# Designing a minibinder against a pyridoxamine 5'-phosphate oxidase N-terminal domain-containing protein

How does a small helical protein grip a surface that is partly greasy and partly charged? This site on a pyridoxamine 5'-phosphate oxidase N-terminal domain-containing protein mixes prolines, isoleucines and other nonpolar residues with lysines, arginines and asparagines. A binder must cover the nonpolar groups without leaving polar ones stranded. Every structure and outcome here comes from computation, and none from measurement.

Target sequence: MNSLEIITSFLKENPIQILSTSSDKKPISRPIGSFLLIKNKLCYCMNKNKAMHEQLCQNPFICICVCAKDFTWLRLHAKIKFSDDLSLKQEFINQNKTRFKDPKDINFAVFYLTHIKAELHKGLEIQKFEF

Starting sequence of the 93-residue minibinder: SKSPEEVRQAFEEMARDIREFARRAERGEVGRFDAPGVAQLDALETPELRERYVQRARELIDEAKRRATSPKAKELLDYALRAIQVMAAAAGD

Structure prediction before any mutation:
């Protein structure tokens, strides 16, 4: 399996992720569950009225941490990019990952990850991925 | 701001989605990635509404678990409830 397939498989088994943003040098974390793989991009949706949206506008660098039940865990650093692509928004609707019904809703935000650096930890073993 | 109709629809969607998830889980057709009920939390703007939503989800999942025969389906239903609980607690963030 290539890097994207390995990371995607782990995220699908552990869909609730802890996503950390930073604004004014202060880290802020919350659970997020809106992940989809679309066109080989790790995509997320959100409502623009959430504090996370402003934080991402100020600083697009994030860290995602996921700990599985067996204590295998992932740390993923990335830069996000917001997308206006209506086809990505429609896919979130089709997959029932959002309450938005109209891809053109002004509050409907989608972003995907770029510059991904990830570490998958299993015991003392670490697999590193970059893409 | 959310209307009473949007709130009612969120509860109805959650109930429909949990029942369908349970049926598909029994047939081995879904995994954790397909767990429902989280997206609708955006319609629930107060802690009281989120608490009522979680309680209703618990009732529906408990009912589905009583009918389920597959151990994997029961595990997926437990996961779905925990995901809803976690995301409901975080929804005010």
């Amino acid at each position: 399996m290539n890097s994207l397939e390995i990371i995607t498989s782990f995220l699908k088994e552990n869909p609730i992720q802890i996503l950390s943003t930073s604004s004014d040098k202060k880290p802020i974390s919350r659970p997020i569950g809106s992940f989809l793989l679309i066109k080989n991009k790790l995509c997320y949706c959100m409502n623009k009225n959430k504090a996370m949206h402003e934080q991402l506008c100020q600083n697009p660098f994030i860290c995602i941490c996921v700990c599985a039940k067996d204590f295998t865990w992932l740390r993923l650093h990335a830069k996000i990019k917001f997308s206006d692509d209506l086809s990505l928004k429609q896919e979130f609707i089709n997959q029932n990952k959002t309450r938005f019904k109209d891809p053109k809703d002004i509050n409907f935000a989608v972003f995907y990850l770029t510059h991904i650096k990830a570490e998958l930890h299993k015991g003392l073993e670490i697999q590193k991925f970059e893409f | 701001s959310k209307s009473p109709e949007e709130v009612r629809q969120a509860f109805e969607e959650m109930a429909r989605d949990i029942r369908e998830f349970a049926r598909r889980a029994e047939r081995g057709e879904v995994g954790r990635f397909d767990a429902p009920g989280v997206a609708q939390l955006d319609a629930l703007e107060t802690p009281e509404l989120r608490e009522r939503y979680v309680q209703r989800a618990r009732e529906l999942i408990d009912e589905a678990k009583r009918r389920a025969t597959s151990p994997k389906a029961k595990e997926l239903l437990d996961y779905a409830l925990r995901a809803i609980q976690v995301m409901a607690a975080a929804a005010g963030d």

Mutations are always in the binder. Each design is made from, and compared with, the best so far, called the baseline.

1. Binder D17 in helix 1 hydrogen-bonds to target N96, loop residue R32 rests on target P15, and D42 in helix 2 grazes target N47, K50 and R99. Does D17Y+R32W+D42Y help or harm binding? It is predicted to harm it greatly, and no reliable complex emerges. Bulky rings may fit poorly in these polar positions, but no single mutation can be blamed.

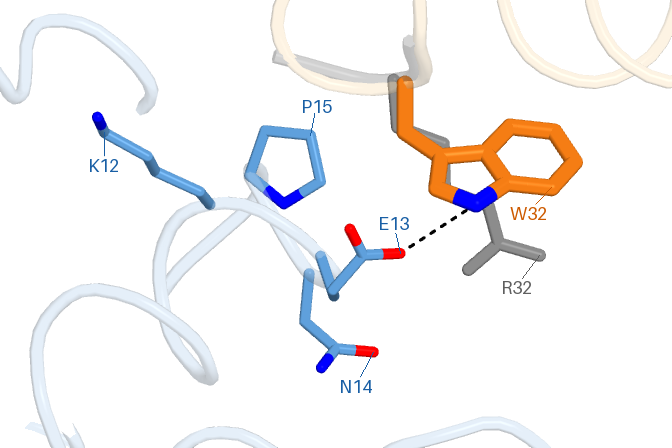
R32W beside target K12, E13, N14 and P15, with the old side chain gray, the new one orange and target residues blue. Throughout, dashed lines are the polar contacts of just the one model drawn; the text goes by what most predictions agree on, which may be fewer bonds.

2. Binder A83, in helix 4, touches target I16. How does A83Y alter the interaction? The predicted interaction is enhanced, and this design becomes the baseline. Y83 keeps the I16 contact while binder M87 gives it up. The ring probably covers the isoleucine more fully than a methyl group can.

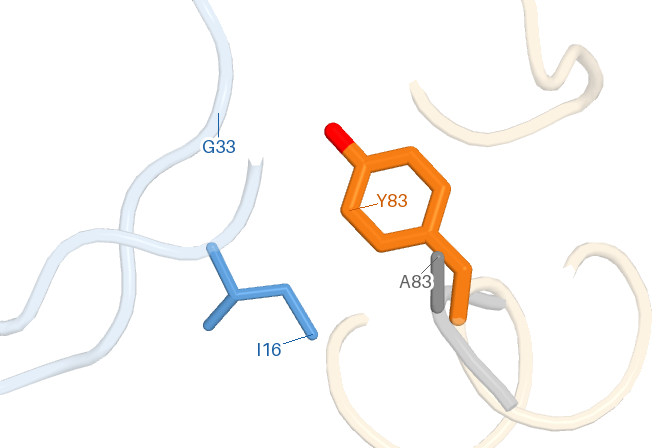
A83Y with target I16 and G33.

3. Binder A43, in helix 2, lies against target R99. Were the binder to carry A43V, how would it fare? It is predicted to be on par with the baseline and is not kept. Valine meets the same arginine, and its extra carbons apparently add little.

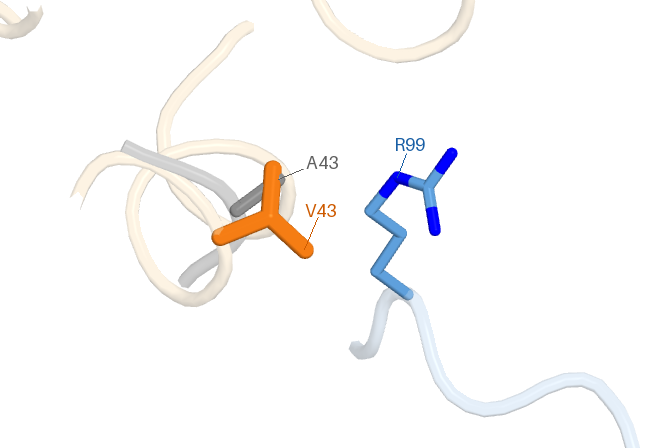
A43V with target R99.

4. Binder R82, in helix 4, has no lasting contact with the target. Is R82F likely to make the binder stickier? Yes, the prediction is for tighter binding, and R82F joins the baseline. F82 reaches target I16, so the gain plausibly comes from burying more of that nonpolar side chain.

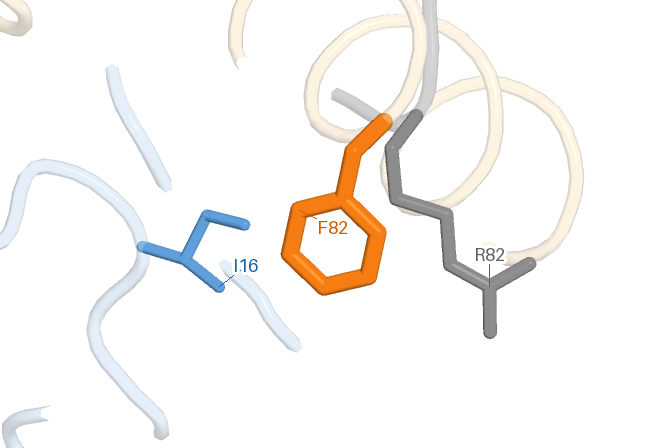
R82F with target I16.

5. With F82 in place, binder A43 still touches target R99. Is there any binding penalty from A43V now? None is predicted, and no bonus either. Valine again simply takes over the R99 contact, and the baseline keeps alanine.

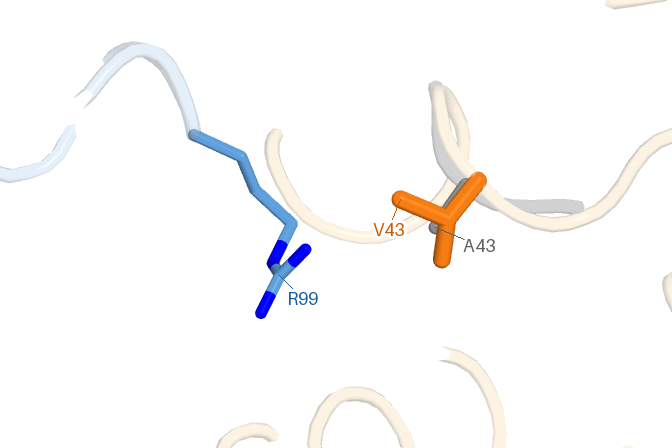
A43V beside target R99.

6. Binder E6, in helix 1, only brushes target R99. What does E6D do to complex formation? It is predicted to leave it essentially unaffected and is not adopted. D6 does form a salt bridge with R99, but the attraction may only offset the cost of taking both charges out of water.

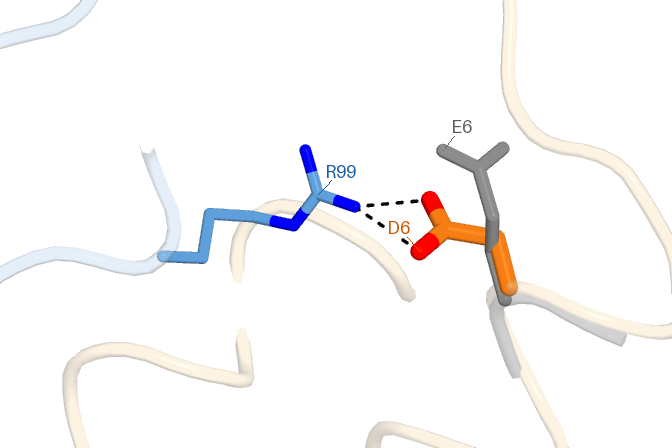
E6D with target R99.

7. Binder F33, in a loop, nestles against target K12, F35 and L36. Does F33H help or harm? Neither, really, in the prediction, so phenylalanine stays. H33 keeps K12 and F35, loses L36, and hydrogen-bonds through its backbone to target K97. The lost packing and the new bond may roughly cancel.

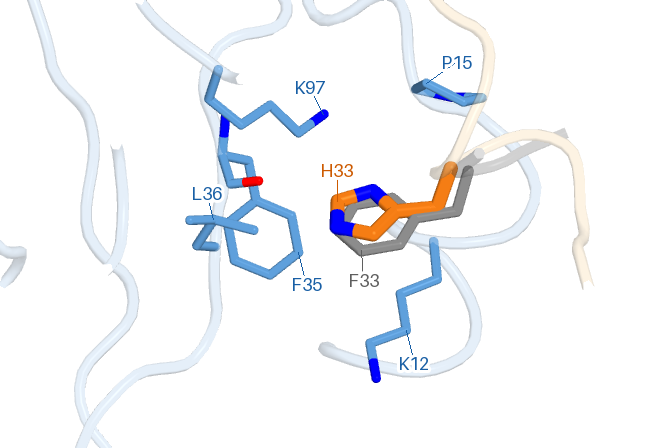
F33H with target K12, P15, F35, L36 and K97.

8. Binder Q9 in helix 1 grazes target R99, A43 lies against it, and K74 in helix 4 has no regular partner on the target. How does Q9R+A43V+K74R change the interaction? It is predicted to strengthen it, and all three mutations enter the baseline. V43 touches R99, while neither new arginine holds a contact. Binder D42 now packs against target N47, and binder F33 gains a backbone hydrogen bond to target K97. However, binder E13 and Q40 lose their R99 contacts, and binder K2 comes near that like charge. A43V alone was neutral, and these mixed changes do not reveal the source of the gain.

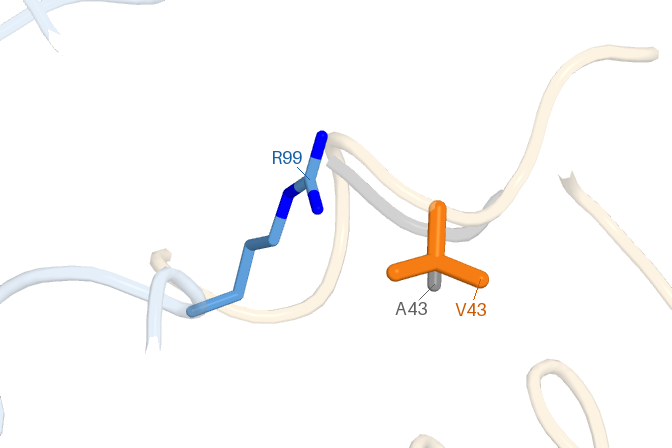
A43V, one of this design's mutations, with target R99.

9. Binder Y83 covers target I16 and, in this baseline, hydrogen-bonds to the backbone of target G33. How would a binder carrying Y83L compare? It is predicted to fare far worse. Leucine still touches I16 but cannot make the hydrogen bond. Binder V38 and Q40 find new contacts, while D42 and V43 stop packing against target R99, and M87 leaves target P31. Such scattered changes suggest that the whole binder shifts, a larger effect than losing one bond.

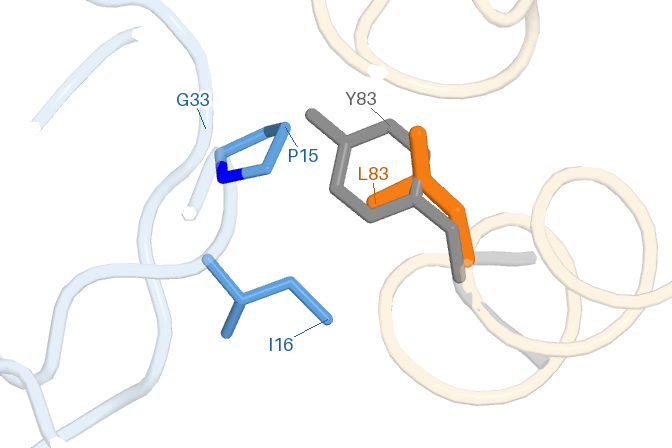
Y83L with target P15, I16 and G33.

10. Binder Y79, in helix 4, sits against target P15. Would Y79F make the binder stickier? No, predicted binding is about unchanged, and tyrosine stays. F79 makes the same contact, suggesting that the hydroxyl is dispensable here.

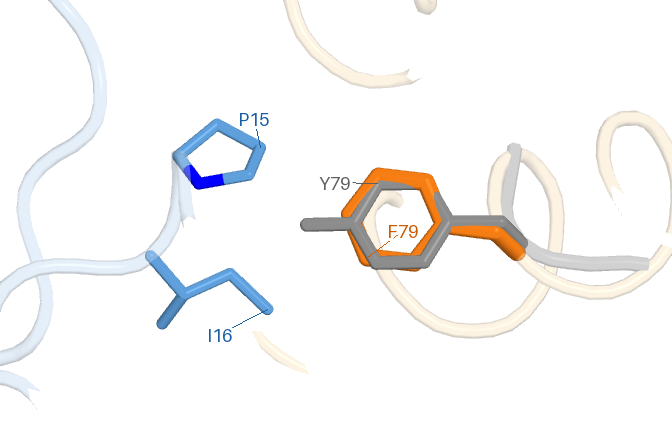
Y79F with target P15 and I16.

11. Binder D17 hydrogen-bonds to target N96, Q40 in helix 2 skims target R99, and the terminal D93 forms a salt bridge with target R30. Does D17A+Q40L+D93Y carry a penalty? Yes, a large one is predicted. A17 loses its partner, L40 still only skims R99, and Y93 merely leans on R30. Binder D42 also loses its salt bridge to R99, though binder E13 gains one. The lost polar pairings are a likely cause, but their shares cannot be separated.

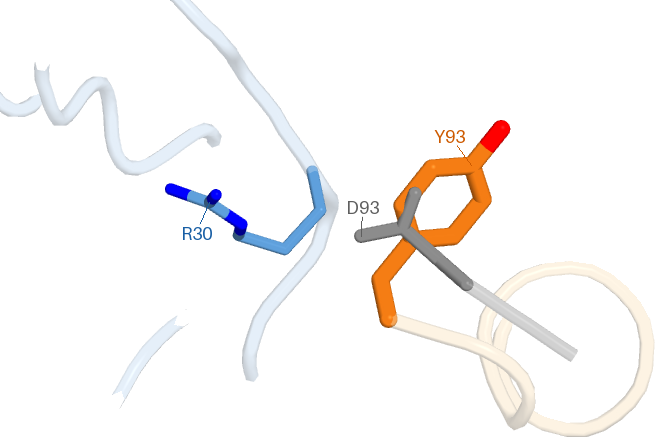
D93Y with target R30.

12. Binder V43 rests on target R99. What is the effect of V43K on complex formation? It is predicted to be strongly disfavored. K43 still touches R99 but puts a positive charge beside it, and binder D42 loses its packing and salt bridge there. Since alanine and valine both suit this position, repulsion is the likely problem.

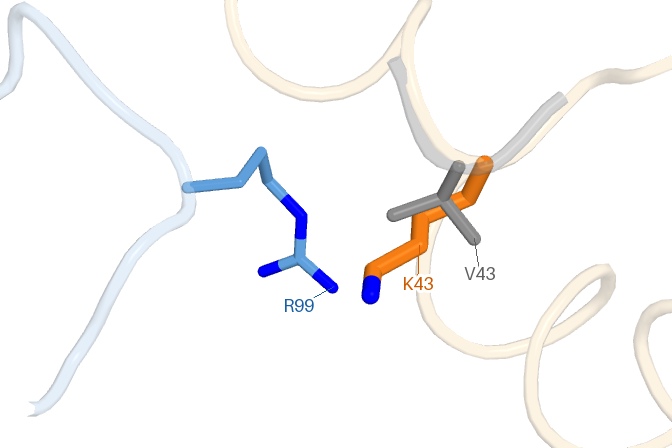
V43K with target R99.

13. Binder D42 hydrogen-bonds to target N47 and pairs with target R99, V86 in helix 4 touches target I16 and P31, and D93 pairs with target R30. Does D42S+V86P+D93K help or harm? It is predicted to do severe harm, leaving no trustworthy binding arrangement. Serine removes a charge, proline may distort the helix, and lysine could repel R30. Any of these might contribute.

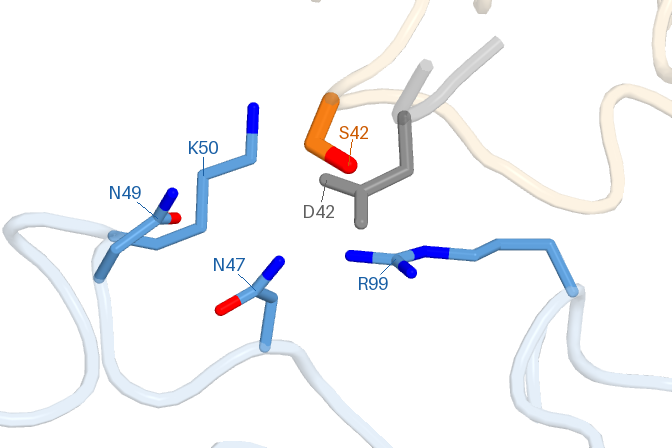
D42S, laid onto the baseline's pose, with target N47, N49, K50 and R99.

14. Binder F82 lies against target I16. How does F82L affect the interaction? The predicted interaction is diminished, so F82 stays. L82 keeps no stable contact. Leucine is nonpolar too, but seems too short to reach I16 from here.

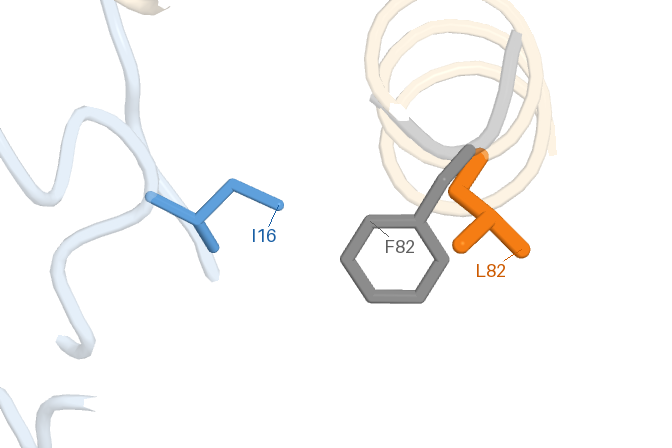
F82L with target I16.

15. Starting again from binder F82 on target I16, how would F82Y fare? It is expected to match the baseline and is not kept. Y82 preserves the contact, which supports the idea that an aromatic ring supplies the necessary reach.

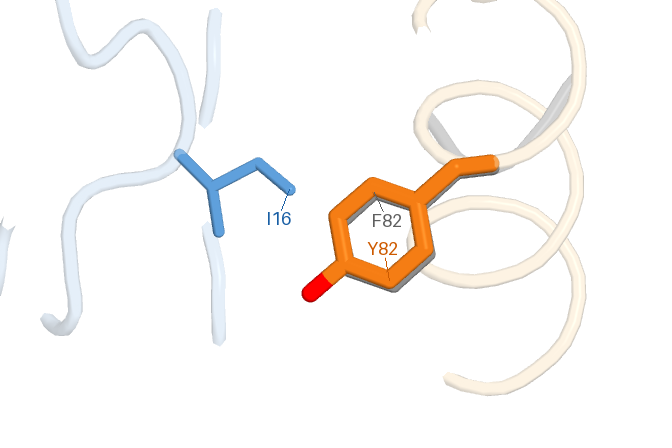
F82Y with target I16.

16. Binder F33 touches target K12, F35, L36 and K97, Y83 engages target I16 and G33, and M87 in helix 4 touches target P31 and I32. Is F33G+Y83S+M87F likely to be stickier? No, predicted binding stays about level, and the baseline stands. The new glycine makes a backbone-to-backbone hydrogen bond with K12, and S83 hardly reaches I16. F87, however, spans target I16, P31, I32 and G33, and binder Y79 also meets I16. The new ring may compensate for those removed, though it is not tested alone.

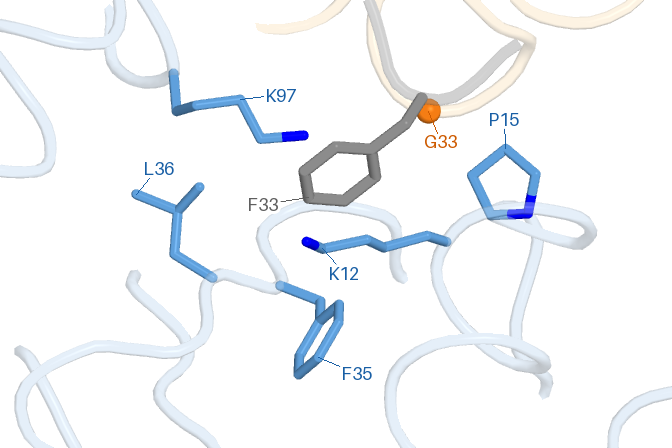
F33G with target K12, P15, F35, L36 and K97.

17. The same binder residues, F33, Y83 and M87, start with the contacts just described. Is there a penalty for F33H+Y83A+M87L? Yes, weaker binding is predicted. H33 keeps much of the packing and adds hydrogen bonds to the backbone of target K12 and F35. A83 and L87 both touch target I16, but the bond to target G33 is gone. Target R99 trades its salt bridge with binder D42 for one with binder E13. F33H alone was neutral in an earlier baseline, so the cost may lie in having no ring at either 83 or 87.

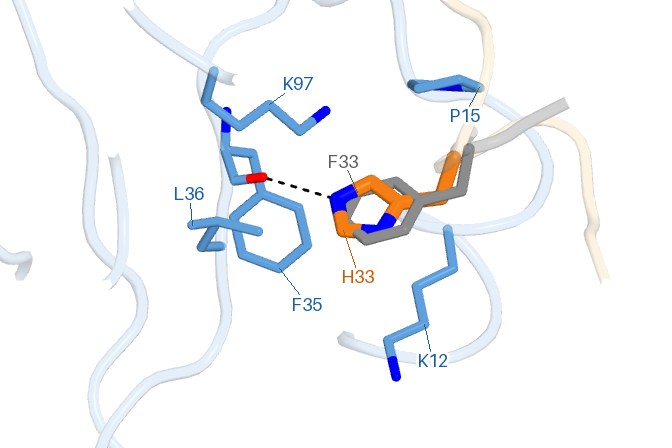
F33H beside target K12, P15, F35, L36 and K97.

18. Binder R32 touches target P15, F33 lies among target K12, F35, L36 and K97, and the backbone of A91 in helix 4 hydrogen-bonds to target K50. What does R32A+F33L+A91L do to complex formation? It is predicted to be heavily disfavored. A32 keeps P15, while L33 touches K12 and P15, retaining the backbone bond to K97 but leaving F35 and L36. L91 loses K50, and binder D42 loses target N47. Even glycine at 33 was tolerated in another combination, so losing that ring may not be the whole explanation.

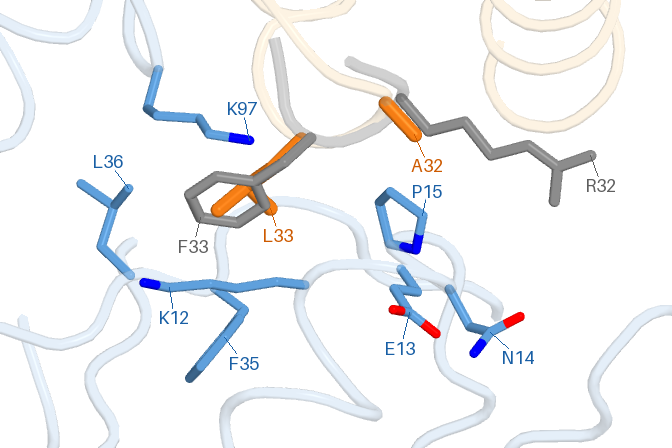
F33L and R32A with target K12, E13, N14, P15, F35, L36 and K97.

19. Binder D42 engages target N47 and R99, F82 touches target I16, and A90 in helix 4 touches target P31. Does D42P+F82M+A90P help or harm? The predicted harm is large, with no dependable model of the complex. Proline lacks the backbone NH that helices use, so both contact helices may be disturbed. The loss of the acid and the ring could also matter.

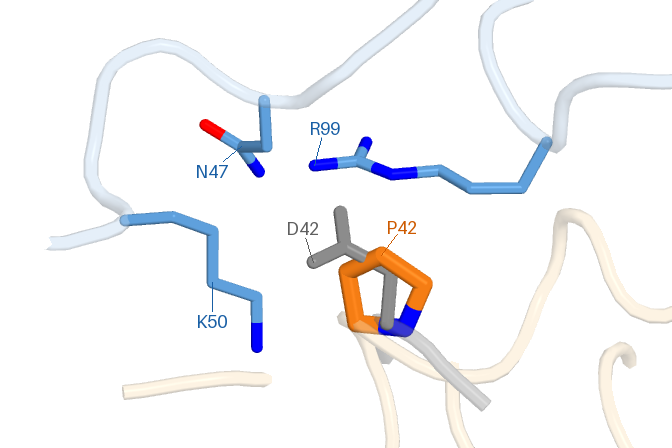
D42P, laid onto the baseline's pose, with target N47, K50 and R99.

The best design overall is design 8, which carries Q9R+A43V+K74R+R82F+A83Y. It is predicted to bind far better than the starting design, with a confidently modelled interface.

Its sequence: SKSPEEVRRAFEEMARDIREFARRAERGEVGRFDAPGVAQLDVLETPELRERYVQRARELIDEAKRRATSPKARELLDYALFYIQVMAAAAGD

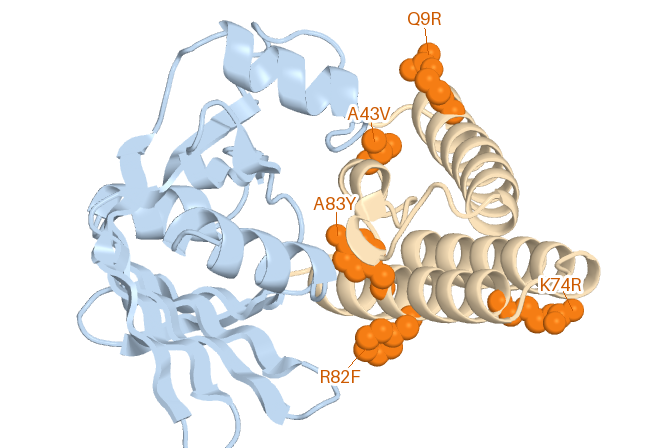
The final complex, with the target pale blue, the binder pale orange and side chains that differ from the start as orange spheres.

What does this target want? The predictions favor nonpolar cover from helix 4 over target P15, I16, P31 and I32, supplied by binder positions 79, 82, 83, 86, 87 and 90. They favor phenylalanine or tyrosine at 79 and 82, and tyrosine at 83, although a ring at 87 may stand in for it. Binder 33 accepts phenylalanine or histidine against target K12 and F35.

Around that core, the predictions favor a small, uncharged residue at binder 43. They also favor keeping binder D42 at target N47 and R99, D17 at target N96, D93 at target R30 and A91 at target K50, though these are changed only in combinations. They weigh against lysine at 43, leucine at 82 or 83 and, less conclusively, proline in the contact helices.